The binder covered a largely nonpolar surface on the sulfur reduction protein DsrE from the Terrabacteria group, made up of an exposed strand edge, a helix and a glycine-bearing loop. The effects on binding described here were inferred from predicted structures of the complex and their scoring, so neither structures nor outcomes were measured.

Target sequence, possibly a single domain: MTAKLLCVGLHATDDQTLAALPFVTALGAKSGGIDVEIALVGEAVYLMKDEVARSVHGVGFPPLSELLEKTISAEIPIWI

Starting minibinder, 78 residues: SSEEEEEEIIKIALKIAESVMNFFDEVGDDSPEGKKILEKFLKKFLELAKKDPGLGIIIIEDDDIEMTLIFDPDLFNN

Co-folded model of the target and the binder:
């Protein structure tokens, strides 16, 4: 039995902490051996712009651009 | 069997929550605000895995389990 997790993000500059959650969750789950993907909808679509990702920094989390770098390096698919 | 599937779903959901919190402990800082929000979403996810695995958030097909976690605070409105 295999398992997959889809993390759905809805926020960007409108809530910088919520913007970080899909990436932190996907990265964490992947590190535990879970197959993961991310879907970005609504405001979260703007996170794929470099200038937006650099401007997003959730409380208690790394900058969003750093989370994106890790996500891409981990080969986690991002769907828009 | 339905009971074996439910146990496996809960086991996987717990592993996800544990792995995510371990990762957050590595990359996050000690700010309680971010940790509390993340824990809230993970707690809701575990509740759904235990109570309603078949309501479109968790789908089982050909022994594959597909789980969806939506980061929308409206999930917590009472």
């Amino acid at each position: 039995m295999t398992a997959k997790l889809l993390c759905v993000g809805l926020h960007a500059t409108d809530d910088q902490t919520l913007a970080a959650l899909p990436f932190v969750t996907a990265l964490g789950a992947k590190s535990g051996g879970i197959d993961v993907e991310i879907a970005l909808v609504g405001e979260a679509v703007y996170l794929m712009k470099d200038e937006v990702a650099r401007s997003v920094h959730g409380v208690g989390f790394p900058p969003l651009s750093e989370l994106l770098e890790k996500t891409i390096s981990a080969e986690i698919p991002i769907w828009i | 069997s339905s009971e074996e599937e439910e146990e496996e779903i809960i086991k996987i959901a717990l592993k996800i929550a544990e792995s995510v919190m371990n990762f957050f402990d590595e990359v996050g800082d000690d700010s309680p605000e971010g940790k509390k929000i993340l824990e809230k979403f993970l707690k809701k996810f575990l509740e759904l895995a235990k109570k309603d695995p078949g309501l479109g958030i968790i789908i089982i097909e050909d022994d594959d389990i597909e789980m969806t976690l939506i980061f929308d605070p409206d999930l917590f409105n009472n």

The binder's second strand paired with target residues Thr2 to Val8, while its two helices lay against the target's helix and the loop from Val59 to Pro62. Every change was made in the binder, on the best design so far.

The first design had valine in place of Ile65, a strand residue that packed against the target's Met1 and Ala3 and formed backbone hydrogen bonds with Thr2 and Lys4. It ranked about level with the start, which was kept. Valine preserved all these contacts, suggesting that isoleucine's extra carbon added little.

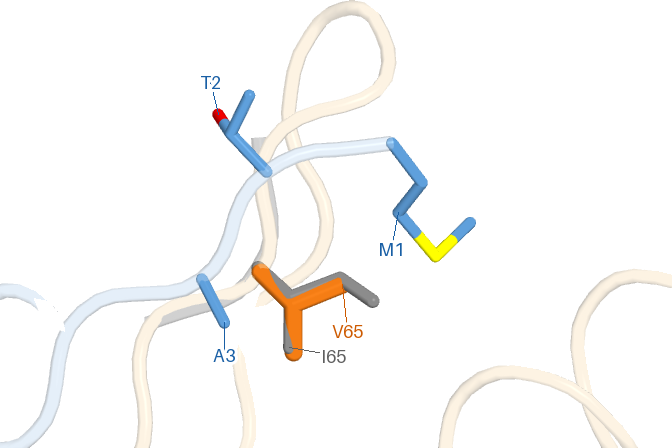
Valine in place of Ile65 beside target Met1, Thr2 and Ala3, with the old side chain gray, the new one orange and the target blue. These views use one predicted model apiece and draw its polar contacts as dashes; the description keeps to bonds found in a majority of the models.

Next came leucine in place of Ile37 and phenylalanine in place of Met67. In the second helix, Ile37 had touched the target's Thr17; in the strand, Met67 had made backbone bonds to the target's Lys4 and Leu6. The modelled interface improved, and both changes were carried forward. Leu37 additionally reached target Leu18 and Leu21, while Phe67 kept the strand bonds and packed on target Leu5, which the binder's Ile16 released. Fuller nonpolar packing probably helped, though neither change could be credited alone.

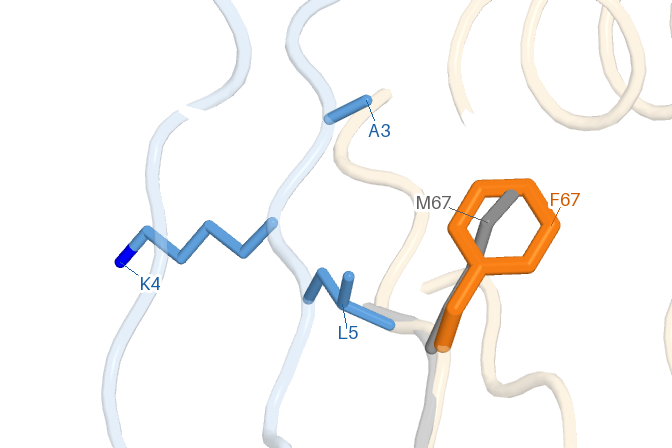
Phenylalanine in place of Met67, with target Ala3, Lys4 and Leu5.

Tyrosine in place of Glu66 altered a strand residue that only grazed the target's Lys4. The predicted effect was neutral, and the change was not kept. The ring rested against the lysine, perhaps merely trading a weak charge attraction for modest packing.

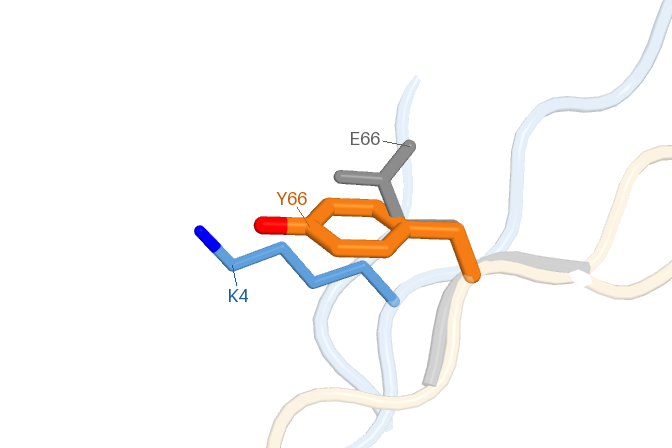
Tyrosine in place of Glu66, with target Lys4.

Another design combined tyrosine in place of Ser31 with histidine in place of Thr68. The loop serine had lightly touched target Val59 and Gly60, and the strand threonine target Leu6 and Val8. This pair ranked worse than the best design so far. Tyr31 packed on Val59 and Gly60, and His68 on Leu6, but the binder's Glu33 lost Val59. The larger side chains may have displaced as much useful packing as they added, or more.

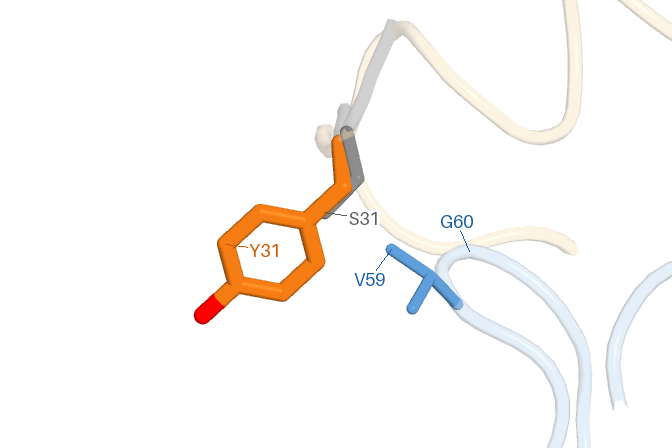
Tyrosine in place of Ser31, with target Val59 and Gly60.

Arginine in place of Leu69 changed a strand position whose backbone bonded to the target's Leu6 and Val8. It was computed to be unfavorable. Arginine made no stable contact with the target, and the binder shifted. A long, charged side chain probably fitted poorly in these nonpolar surroundings, taking the strand pairing with it.

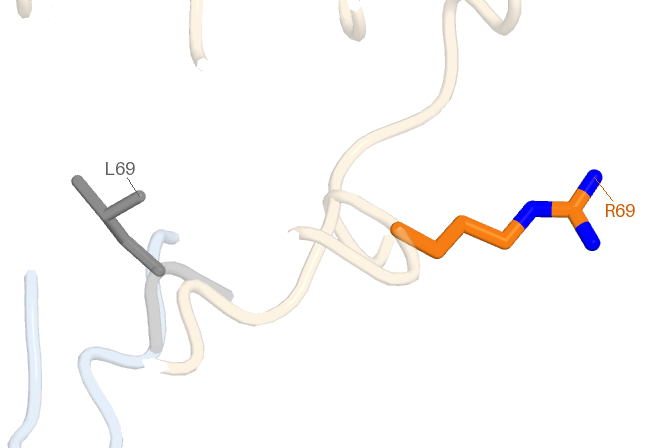
Arginine in place of Leu69, with the old binder overlaid on the new pose and no target residue near enough to draw.

Tyrosine in place of Leu69, at that same paired position, was then joined by methionine in place of Val27, a first-helix residue resting on target Pro62. The predicted effect was negative. Both positions kept their contacts, but the binder's Asp29 lost its backbone bond and packing with target Gly60. Added bulk at either site may have disturbed that loop contact.

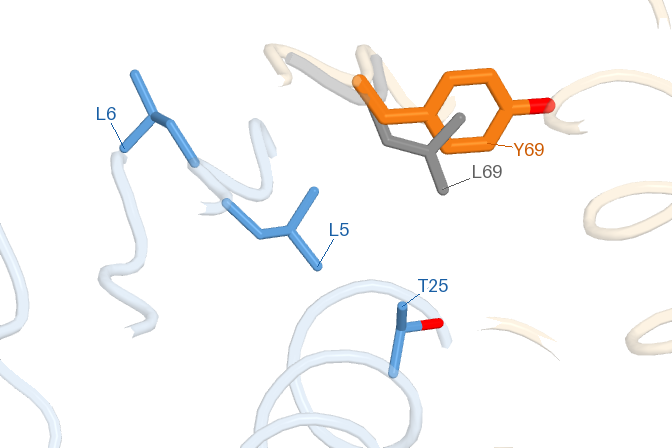
Tyrosine in place of Leu69, with target Leu5, Leu6 and Thr25.

In the second helix, tryptophan in place of Gly34 altered a residue that formed a backbone bond with the target's Val59. The modelled interface deteriorated sharply. The ring reached target Ala20 and Phe61, but the bond disappeared, as did packing by the binder's Val27, Asp29 and Glu33 on the target loop. Having no side chain had probably let glycine approach that loop closely.

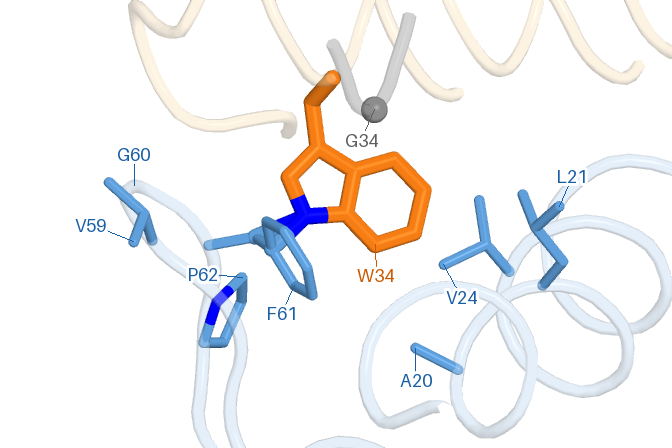
Tryptophan in place of Gly34, with target Ala20, Leu21, Val24 and Val59 to Pro62.

Leucine in place of Pro73 changed a loop residue lying against the target's Leu18. The ranking was essentially unchanged, and proline stayed. Leucine covered the same residue, so either nonpolar side chain seemed adequate. The binder's Asp72 also gained a hydrogen bond to target His11, without evident benefit.

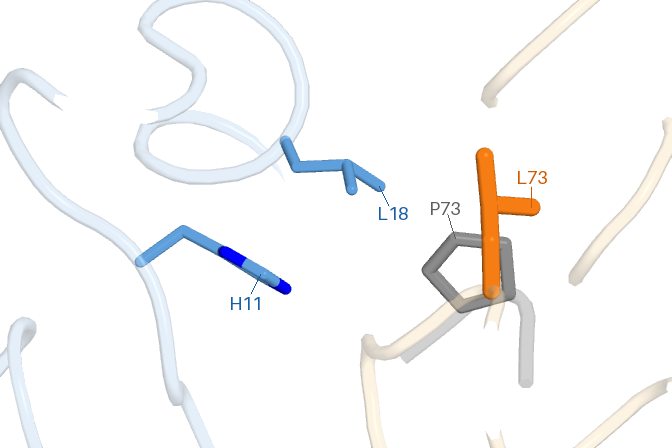
Leucine in place of Pro73, with target His11 and Leu18.

Glycine in place of Asp29 was paired with methionine in place of Phe67. The loop aspartate had bonded to and packed on target Gly60, while the phenylalanine had covered target Leu5 and paired with Lys4 and Leu6. Together the changes were expected to hurt binding. Neither new residue held a lasting contact. Glycine may have loosened the loop and methionine weakened the strand packing, but their shares could not be separated.

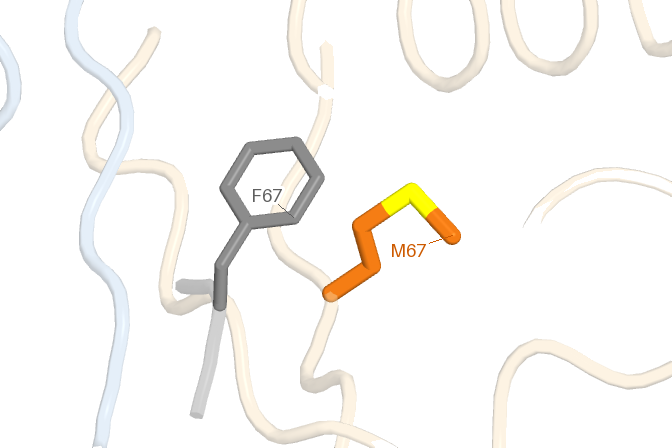
Methionine in place of Phe67, with the old binder overlaid on the new pose and no target residue close enough to show.

The following design carried methionine in place of Ile65 and tryptophan in place of Phe71. Ile65 had held the start of the target strand; Phe71, just past the binder's strand, had nestled among target Cys7, Leu21, Pro22 and Thr25 and bonded to the Val8 backbone. The design ranked worse. Met65 had no consistent contact, and Trp71 retained only Cys7 and Thr25. Possibly the larger ring did not fit, or methionine supported the strand less well than a beta-branched residue.

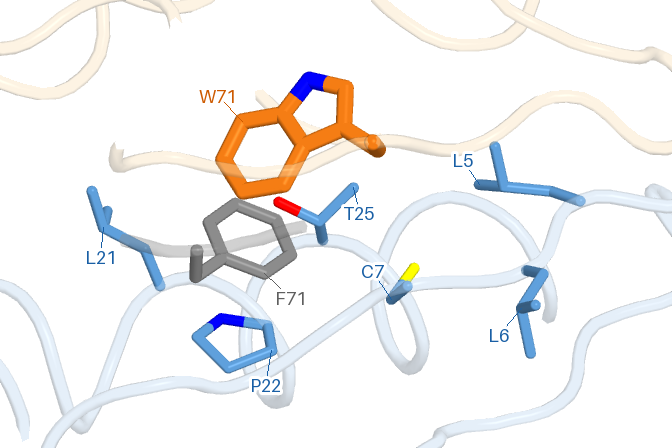
Tryptophan in place of Phe71, with the old binder overlaid on the new pose, beside target Leu5 to Cys7, Leu21, Pro22 and Thr25.

Serine in place of Asp74 changed a loop residue with no regular target contact. The predicted effect was positive, and this became the best design so far. Serine did not engage the target either, although the binder's Asp72 gained a hydrogen bond to target His11. That bond had also appeared with Leu73, to no advantage, so the contacts did not fully explain the gain.

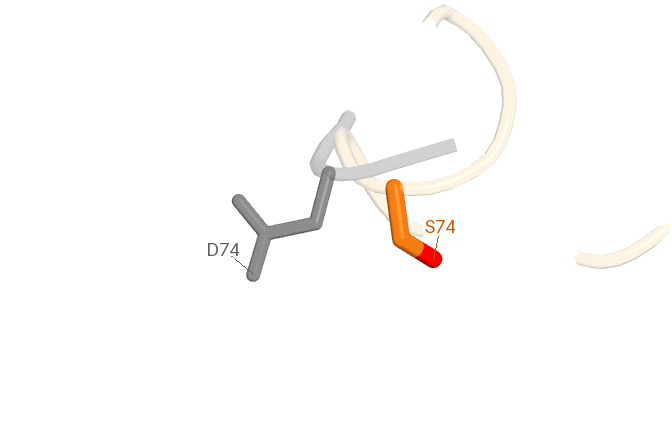
Serine in place of Asp74, with no target residue near enough to draw.

Asparagine in place of Ser31 came together with valine in place of Asp72, both in loops. The serine had brushed target Val59 and Gly60; the aspartate had packed on target Leu10 and bonded to His11. The combination was computed to be strongly unfavorable. Asn31 packed on Val59, but the binder moved, and Val72 made a backbone bond with target Lys4, far along the strand. This suggested that the original pairing had been lost.

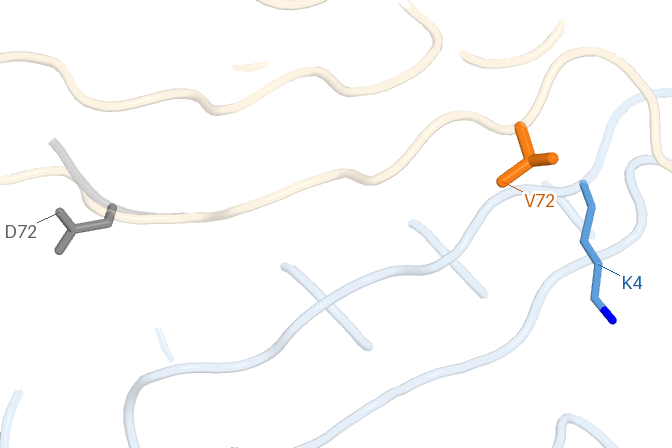
Valine in place of Asp72 in the two-change design, with the old binder overlaid on the new pose, beside target Lys4.

Valine in place of Asp72 was then tested alone, again at the contact with target Leu10 and His11. It ranked far worse than the best design so far. The binder shifted and Val72 again bonded to Lys4, so this change was sufficient for the disruption. Valine cannot make a side-chain hydrogen bond to histidine, and its preference for strands may have encouraged a different pairing.

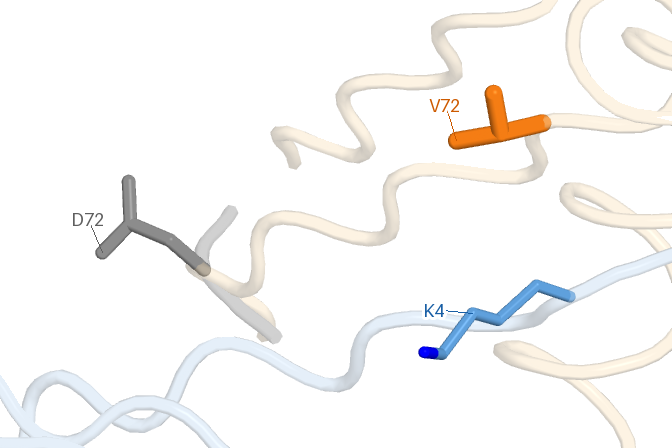
Valine alone in place of Asp72, with the old binder overlaid on the new pose, beside target Lys4.

Aspartate in place of Glu66 accompanied tyrosine in place of Phe71. Glu66 had skimmed target Lys4, and Phe71 had sat between the target's strand and helix. Here the modelled interface deteriorated greatly. The binder was repositioned, with Asp66 faintly touching target Leu10, His11 and Leu18, and Tyr71 on Leu5. Burying a hydroxyl may have been costly, but aspartate is also a poor strand former, and either could have been responsible.

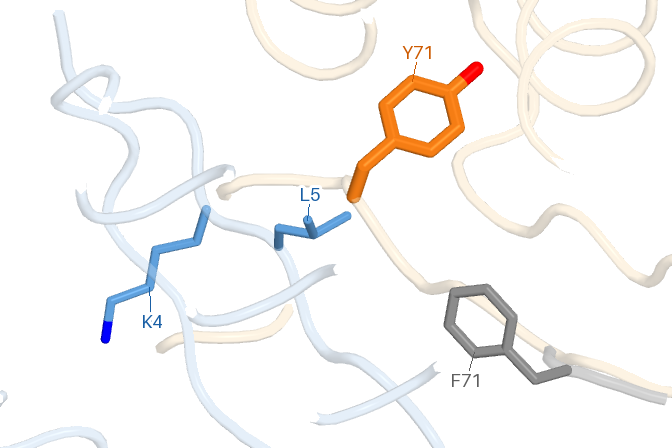
Tyrosine in place of Phe71, with the old binder overlaid on the new pose, beside target Lys4 and Leu5.

Alanine in place of Ser19 was combined with leucine in place of Gly28. The first-helix serine had lightly touched target Gly28, Ala29, Ser31 and Gly32, and the binder's loop glycine had grazed target Gly60. The predicted effect was strongly negative. Ala19 kept the same slight contacts. Leu28 reached the target's Val24, Pro62 and Lys70, but the binder's Val27 lost Pro62 and its Asp29 lost the bond to Gly60, suggesting a distorted turn.

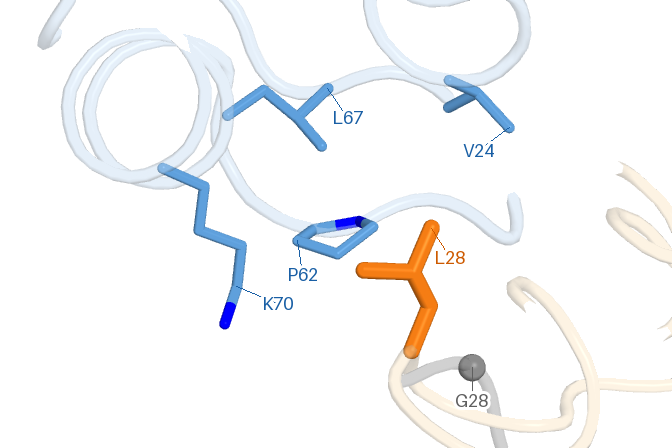
Leucine in place of Gly28 in the two-change design, with target Val24, Pro62, Leu67 and Lys70.

Leucine in place of Gly28 was also tried by itself, in the turn beside target Gly60. It was expected to hurt binding severely. Leucine packed on the target's Val24, Pro62, Leu67 and Lys70, yet the binder shifted and its Phe23 and Val27 lost Val24 and Pro62. The turn probably needed glycine's small size or backbone freedom.

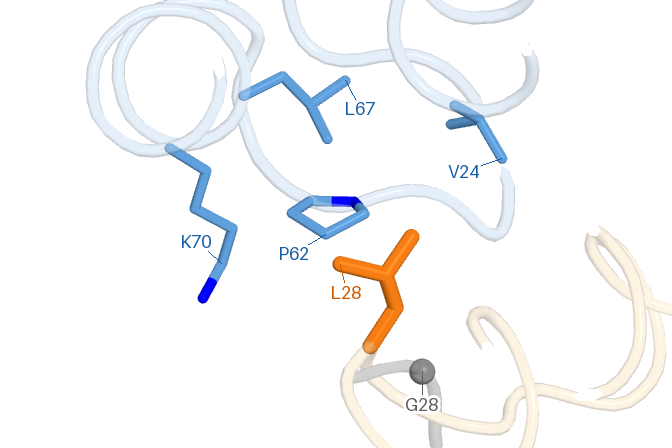
Leucine alone in place of Gly28, with the old binder overlaid on the new pose, beside target Val24, Pro62, Leu67 and Lys70.

The best design overall carried Leu37, Phe67 and Ser74. It ranked better than the start, and its interface was predicted with confidence.

Final sequence: SSEEEEEEIIKIALKIAESVMNFFDEVGDDSPEGKKLLEKFLKKFLELAKKDPGLGIIIIEDDDIEFTLIFDPSLFNN

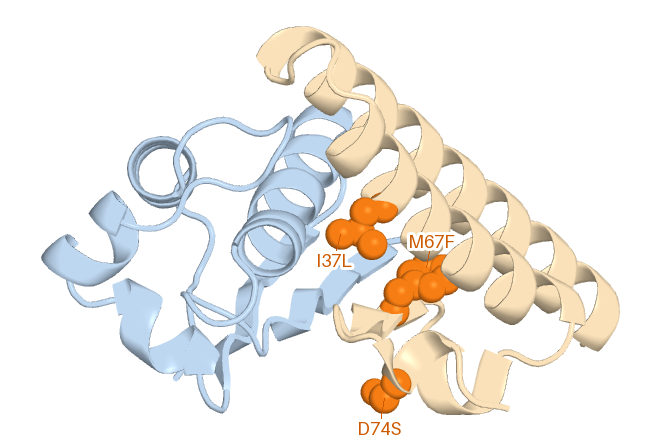
The final complex, with the target pale blue, the binder pale orange and side chains differing from the start as orange spheres.

Against this target, the predictions favored backbone pairing from binder positions 65, 67, 69 and 71 to the target's first strand, backed by well-fitted nonpolar side chains. Isoleucine or valine served at 65, leucine at 69 and phenylalanine at 71, while Phe67 and Leu37 together extended the packing onto target Leu5, Leu18 and Leu21. The binder's Val20, Phe23, Leu38 and Phe41 also covered the target helix, though they were never varied. Beyond the strand, the predictions preferred aspartate at 72, facing target His11, and serine at 74; position 73 accepted leucine, and 66 tyrosine.

The predictions argued against arginine at 69, valine at 72 and, less certainly because other changes accompanied them, tryptophan or tyrosine at 71. Near the target's Val59 to Pro62 loop they favored glycine at binder positions 28 and 34, where bulky side chains gained contacts of their own at the expense of the surrounding fit.